# Fitting a minibinder to a helical patch on a Bacillaceae protein

Look first at a glycine in the middle of a helix. Having no side chain, it leaves a hollow, bordered here by isoleucine, methionine and leucine. It belongs to our target, a group-specific protein from Bacillaceae, or possibly one domain of it.

The target: MKFYIASTFANKAAVQTLRDGLVRLGFTHTYDWTQNERALDAEALAAIGALERKAVSACEVFFMLLPAGKGSHIEFGMALAQKKRIILYAAEPIDPATAPTFYFDKDVEHVYGSLDACYRQLEKREGNLCH

Our starting binder, 81 residues long: NNEAERKFSPEERAEAYDLFGEYLAAYAELREQGISPERLALFKAVFEEAADDILREFGKDPDEAFALIWDAFLERRRRNS

Backbone model:
Amino acid sequence: MKFYIASTFANKAAVQTLRDGLVRLGFTHTYDWTQNERALDAEALAAIGALERKAVSACEVFFMLLPAGKGSHIEFGMALAQKKRIILYAAEPIDPATAPTFYFDKDVEHVYGSLDACYRQLEKREGNLCH
Amino acid sequence: NNEAERKFSPEERAEAYDLFGEYLAAYAELREQGISPERLALFKAVFEEAADDILREFGKDPDEAFALIWDAFLERRRRNS
Repeated sequence: MKFYIASTFANKAAVQTLRDGLVRLGFTHTYDWTQNERALDAEALAAIGALERKAVSACEVFFMLLPAGKGSHIEFGMALAQKKRIILYAAEPIDPATAPTFYFDKDVEHVYGSLDACYRQLEKREGNLCH
Repeated sequence: NNEAERKFSPEERAEAYDLFGEYLAAYAELREQGISPERLALFKAVFEEAADDILREFGKDPDEAFALIWDAFLERRRRNS
């Protein structure tokens, strides 16, 4: 299973935590932007962007860890348009009254609380597994 | 300085142009992949909502903000070609 994780750079530690667990389970990270150095010119930034977009297109599961930046939301929109499996994580439940409407698209799965819940969501089947 | 200019520092303006460039590049890739017009419209709607604050600061009309995004894309392509 190939995965991509989108978030803001400030949330890097949470991204790396989820990455480590998924890699330990034998899953393939399509691109790890948390290892990038800050780009210093437009050509370097464009090259990194192209790698990220290809990695989103190559993934089977797209995670977005909130809080996330506007760039992550472009990637979210790509994943949604490409019909990827989308798992949206937040430490606290998302308030529908204030959150972006596209978070509640029927194809977006929500996970909250511990990052460990993301692994259970990946293996979730239709049935009585409600938490 | 007008109020719109005071709300956009040179750094914030550069970040906005970079974001628009990322959007246009992603849109082009989705088109190359043969993504349907309906799903391309969904992608565009996600960006418009996610970047609403930036789009409003560029103009008072969503269509005007879209024109600014396109102009930024054309400028970036000329610089990189």

Every structure and every effect on binding here is computed, not measured.

The glycine is G77, and the binder lays its second and third helices across the surrounding patch. Each trial mutates the best binder so far, which we call the parent. Mutated residues are always the binder's, and the partners they touch are the target's.

## 1. E49Q and A65D

E49, on the third helix, lies against target residues P100, T101 and F102 and hydrogen-bonds to T101 through both backbone and side chain. A65 has no lasting contact.

The variant is predicted to engage the target more strongly, and it becomes the parent. Q49 keeps P100, F102 and the backbone bond, while D65 stays clear. The binder's E22 now reaches I74, and its E57 replaces its D53 in pairing with K70. These shifts may help, but we cannot credit either mutation alone.

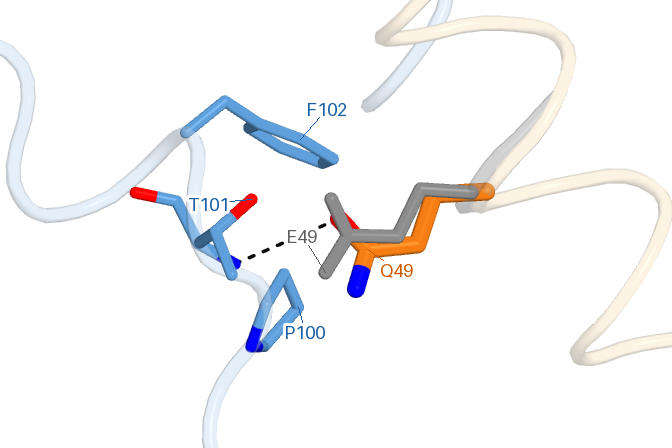
E49Q beside target P100, T101 and F102, with the old side chain gray, the new one orange and target residues blue. Dashes in these pictures mark polar contacts in a single prediction; the text follows the consensus of the predictions, so the two can differ.

## 2. R39I, V46I and Q49E

R39 hydrogen-bonds to the L80 backbone, touches A81 and K83, and pairs with D107. V46 covers G77 and F102, and Q49 holds the T101 backbone.

These mutations make predicted binding far weaker, leaving no reliable pose. Glutamate already worked at 49, so suspicion falls on losing arginine's polar contacts or crowding the glycine hollow.

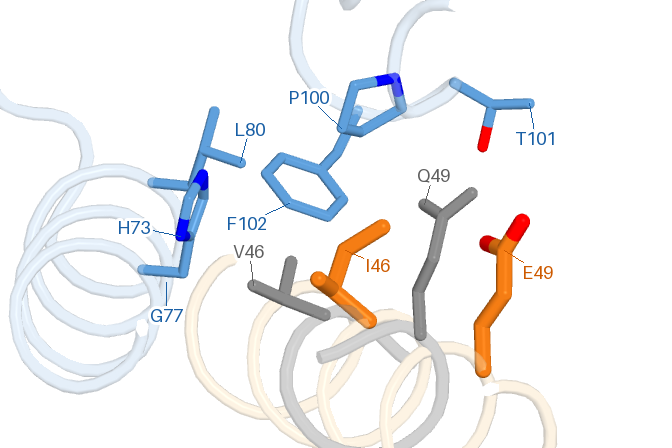
V46I and Q49E, overlaid on the earlier pose, near target G77, T101 and F102.

## 3. E22Q and A50E

E22 rests on I74, while A50 only grazes K70 and H73.

Predicted affinity falls below the parent's. E50 reaches H73 and F102, and Q22 keeps only glancing contacts. The binder's I54 and E57 both lose K70, so the longer residue at 50 may be shifting the third helix.

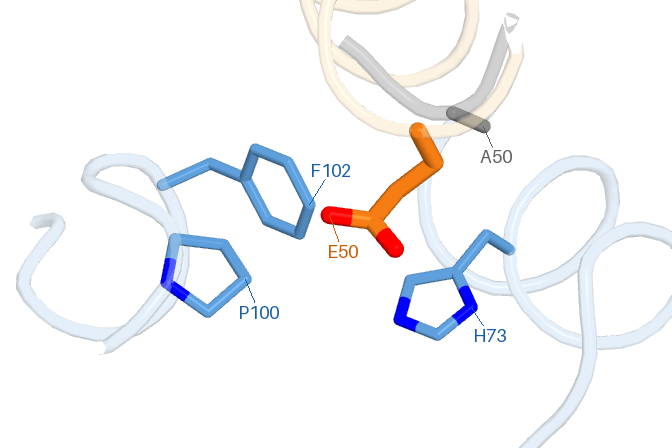
A50E beside target H73, P100 and F102.

## 4. F43I and A50V

F43 spans I74, G77 and M78, the hydrophobic middle of the site. A50 sits at the fringe of K70 and H73.

This pair is expected to make the binder less potent. V50 touches K70, but I43 no longer reaches I74, and the binder's Q49 loses its backbone bond. Isoleucine probably fills the hollow less well than a broad ring.

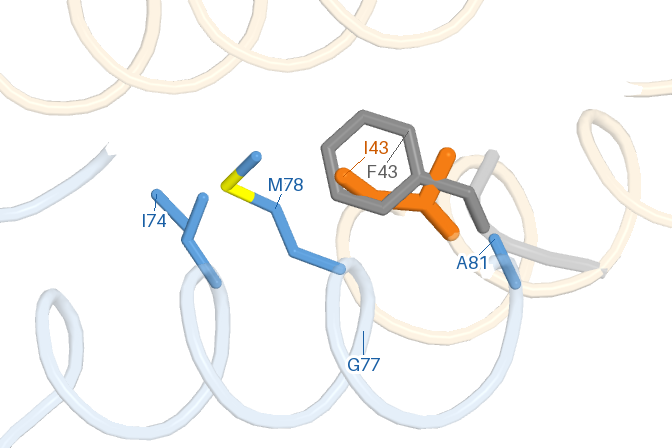
F43I over target I74, G77 and M78.

## 5. E22D, L42V and A50Y

Here we shorten E22, which meets I74, and L42, which meets L80, and enlarge A50 beside K70.

The variant engages the target less strongly in the prediction. D22 hardly reaches I74, though V42 keeps L80. Y50 lies against K70 and H73, and again the binder's I54 and E57 lose K70. Bulk at 50 may simply displace useful contacts.

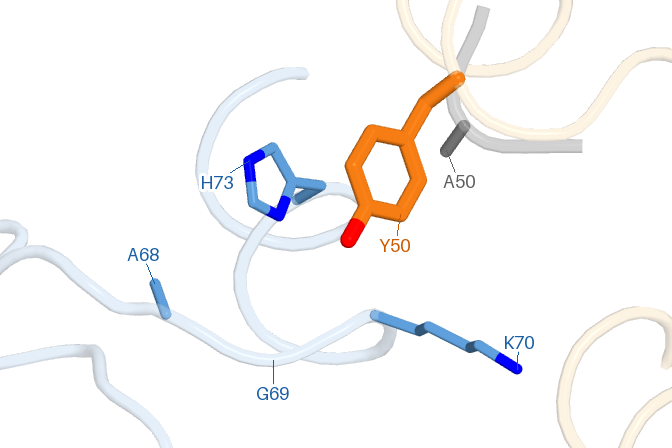
A50Y beside target K70 and H73.

## 6. E29L, L30E and R39Y

E29 forms a salt bridge with R53. L30 nestles among M78, A81 and Q82, and R39 grips the end of that same target helix.

Together the mutations make computed binding much weaker, and no dependable pose emerges. A charge in leucine's largely nonpolar seat could explain it, as could losing the arginine.

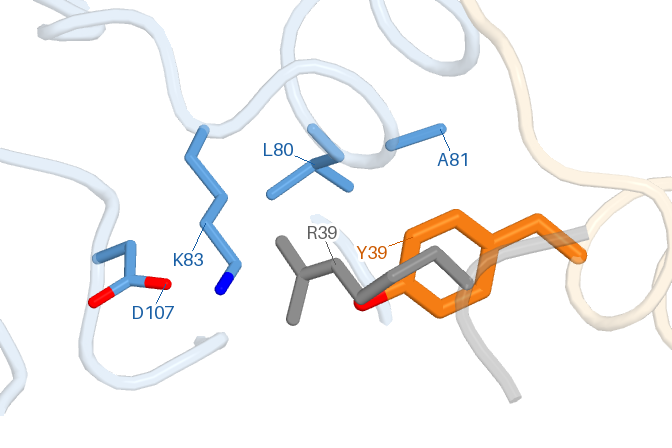
R39Y, overlaid on the earlier pose, near target L80, A81, K83 and D107.

## 7. E22Y, E29Q and F43T

E22 touches I74, E29 pairs with R53, and F43 fills the central hollow.

Modelled affinity drops sharply. Yet Y22 spreads over G49, R53 and I74 and hydrogen-bonds to E75, while Q29 bonds to R53 and S57. T43 bonds to the G77 backbone but gives up I74 and M78, and the binder's Q33 and R39 each lose a hydrogen bond. New polar contacts apparently cannot repay these losses.

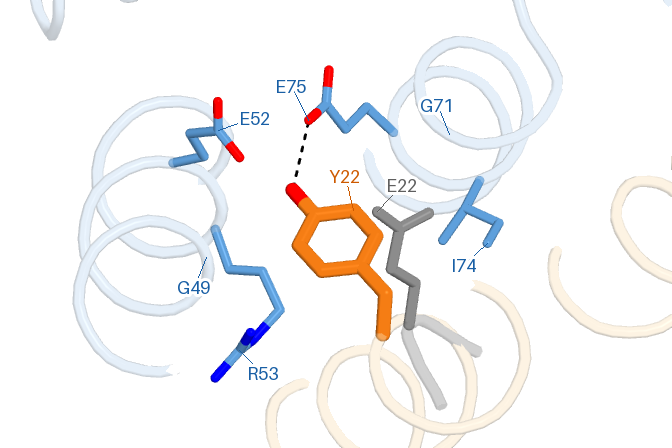
E22Y among target G49, R53, I74 and E75.

## 8. A25S, I35L and Q49L

A25 touches R53, and I35, in the loop between the helices, touches A81 and Q82. Q49 meets P100, F102 and the T101 backbone.

Predictions make this binder less potent than the parent. S25 and L35 keep their partners, but L49 retains only F102, since its side chain cannot hydrogen-bond. The binder's R39 also releases the L80 backbone, so both ends of the third helix may be loosening.

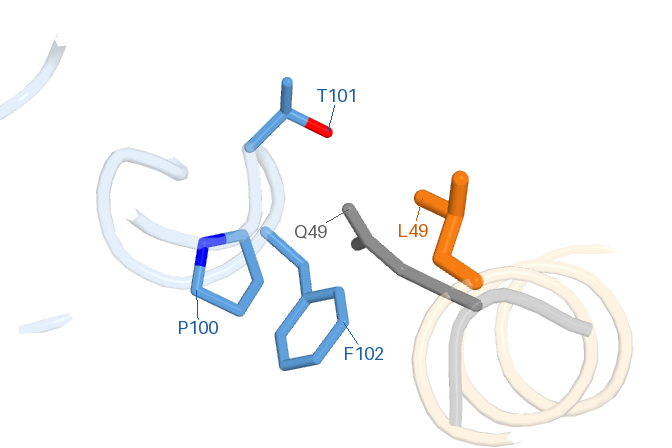
Q49L beside target P100, T101 and F102.

## 9. A50K and D53Y

The binder's A50 and D53 both skim K70, and A50 also skims H73.

The variant is computed to engage the target less strongly. K50 reaches H73 and F102, and Y53 rests on K70, but the binder's I54 and E57 lose that lysine. Every larger residue tried at 50 has accompanied a decline, suggesting limited room, although none was tested alone.

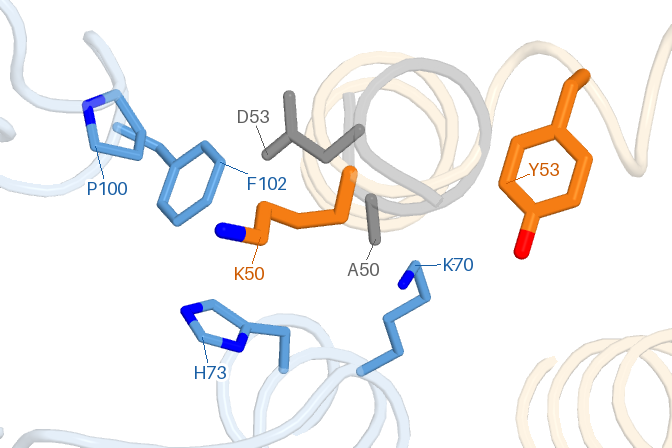
A50K and D53Y near target K70, H73 and F102.

## 10. E29W, Q33T and L42N

E29 pairs with R53, Q33 hydrogen-bonds to S57 and Q82, and L42 leans on L80.

These changes make predicted binding far weaker. W29 finds K54, S57 and M78, but T33 and N42 make no lasting contact, and the binder's I35 lets go too. Threonine is probably too short to bridge two helices, and asparagine is a poor partner for leucine.

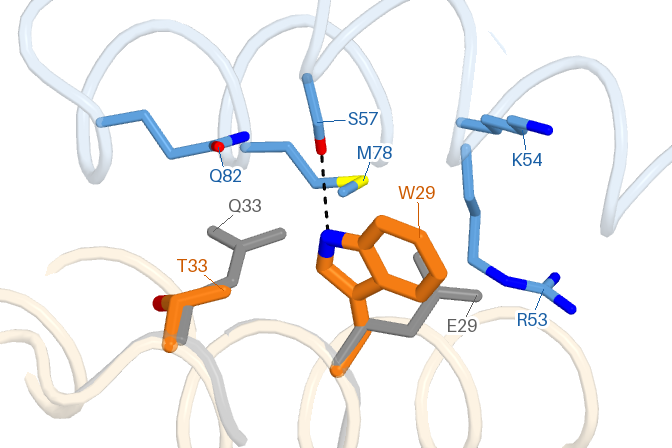
E29W and Q33T near target R53, S57, M78 and Q82.

## 11. L30I, Q33F and R39K

All three residues gather around the end of the target's central helix: L30 at M78, A81 and Q82, Q33 at Q82 and S57, and R39 at L80.

Expected affinity falls steeply, with no trustworthy pose. Phenylalanine cannot replace glutamine's hydrogen bonds, and isoleucine and lysine preserve character but change shape. Any of them could be responsible.

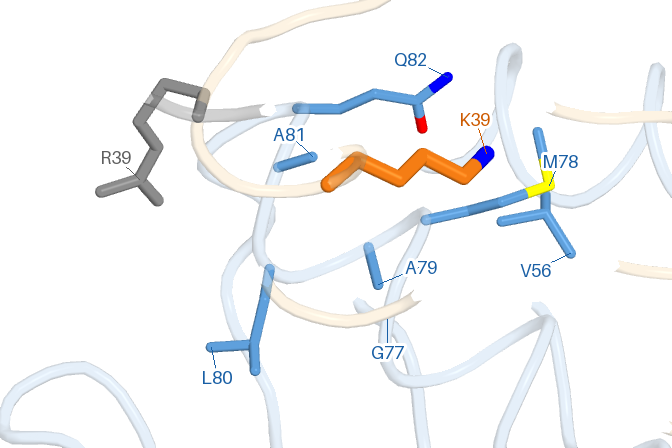
R39K, overlaid on the earlier pose, near target L80, A81 and Q82.

## 12. L19I and E29L

L19 lies against K70 and I74, and E29 has its salt bridge to R53.

The pair leaves the binder about equally potent in the prediction, so the parent stays. I19 keeps both partners, and L29 still rests on R53. The salt bridge thus looks dispensable, which points toward the other two mutations in trial 6.

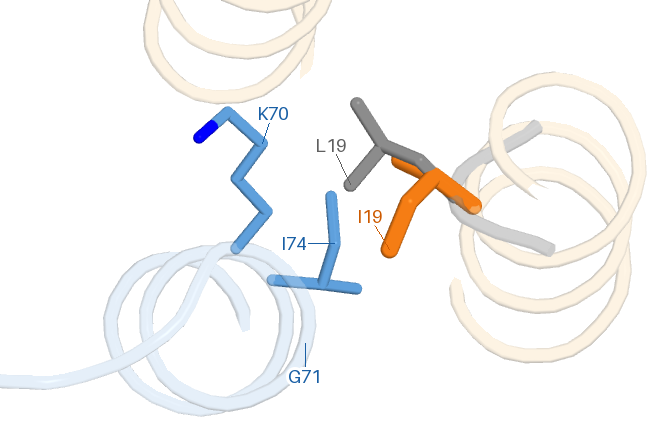
L19I beside target K70, G71 and I74.

## 13. A26E, E29I and I54M

A26 touches M78, E29 pairs with R53, and the binder's I54 rests on K70.

The variant is predicted to engage the target about as strongly as the parent, which we keep. I29 and M54 retain their partners. E26 adds R53 and I74 but approaches the like-charged E75, and the binder's Q49 loses its backbone bond. Gains and costs may cancel.

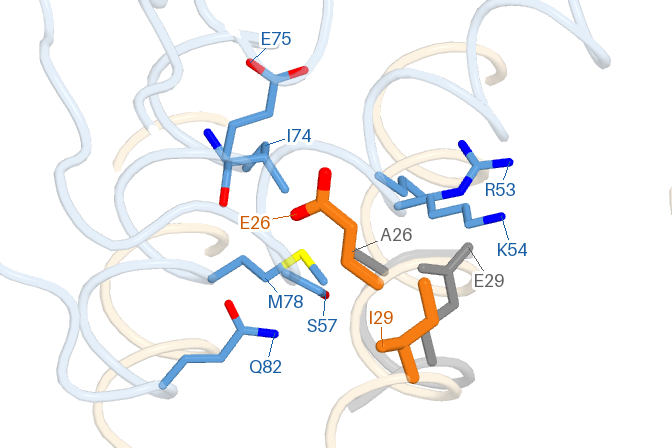
A26E and E29I near target R53, I74, E75 and M78.

## 14. Y23I, R39I and Q49Y

Y23 just brushes I74, while R39 and Q49 hydrogen-bond to the backbones of L80 and T101.

The mutations make modelled binding much weaker, and the pose becomes uncertain. That has happened whenever R39 was replaced, which implicates the arginine, though other mutations always came along.

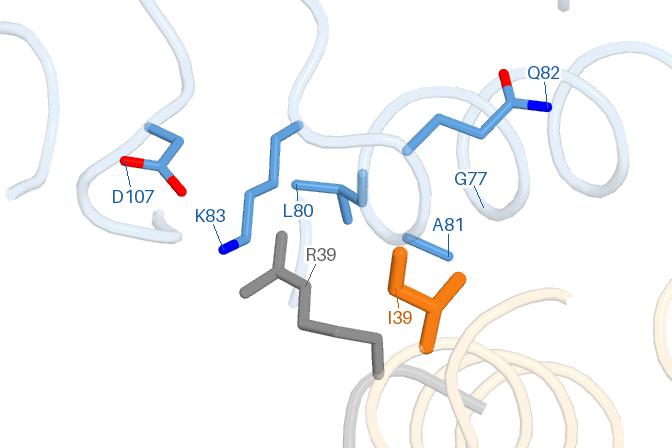
R39I, overlaid on the earlier pose, near target L80, A81, K83 and D107.

## 15. E12Q, Q49E and I54L

E12 has no lasting contact, Q49 lies along P100 to F102, and the binder's I54 touches K70.

Predicted affinity improves, and this becomes the parent. E49 regains its fuller contact with T101, including the second hydrogen bond. L54 keeps K70, and Q12 stays away. The restored bond may help, and leucine favors helices more than isoleucine does. Since trial 1 improved with the opposite swap, though, glutamate cannot simply take the credit.

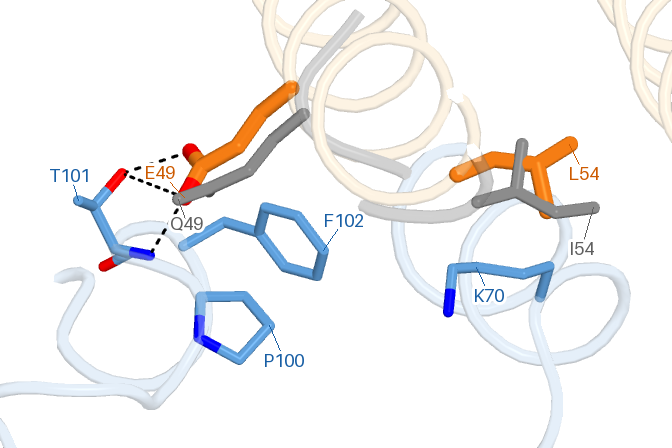
Q49E and I54L near target K70, P100, T101 and F102.

## 16. A25M and L30P

A25 touches R53, and L30 sits among M78, A81 and Q82.

These mutations are expected to render the binder far less potent, and no convincing pose remains. Proline likely disrupts the second helix while removing leucine's packing, though methionine may contribute.

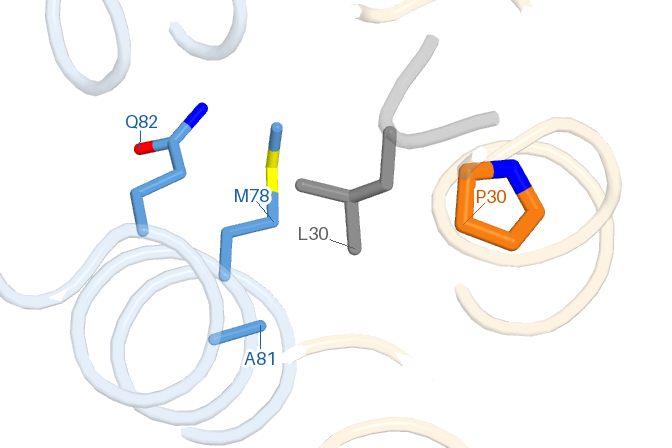
L30P, overlaid on the earlier pose, near target M78, A81 and Q82.

## What this target wants

The best design comes from trial 15. It carries E12Q, I54L and A65D, and its predicted binding is far better than the start's, with a confidently modelled interface.

Its sequence: NNEAERKFSPEQRAEAYDLFGEYLAAYAELREQGISPERLALFKAVFEEAADDLLREFGKDPDEDFALIWDAFLERRRRNS

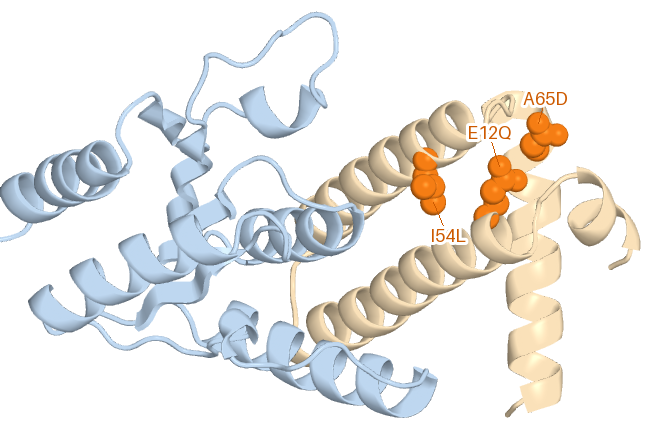
The final complex, target pale blue and binder pale orange, with side chains that differ from the start as orange spheres.

Mutations always came in groups, so our lessons are inferences. The predictions favor a hydrophobic center, with the binder's F43 and V46 over target G77, L42 on L80, and L30 against M78. Around it they favor long polar side chains: binder R39 at the L80 backbone, Q33 between S57 and Q82, and glutamate or glutamine at 49 facing T101. Target K70 suits a hydrophobic neighbor at binder position 54 and an acid at 57.

Binder positions 19, 26 and 29 look more forgiving. The predictions argue against shrinking F43, enlarging A50, replacing R39, or putting a charge or proline at 30.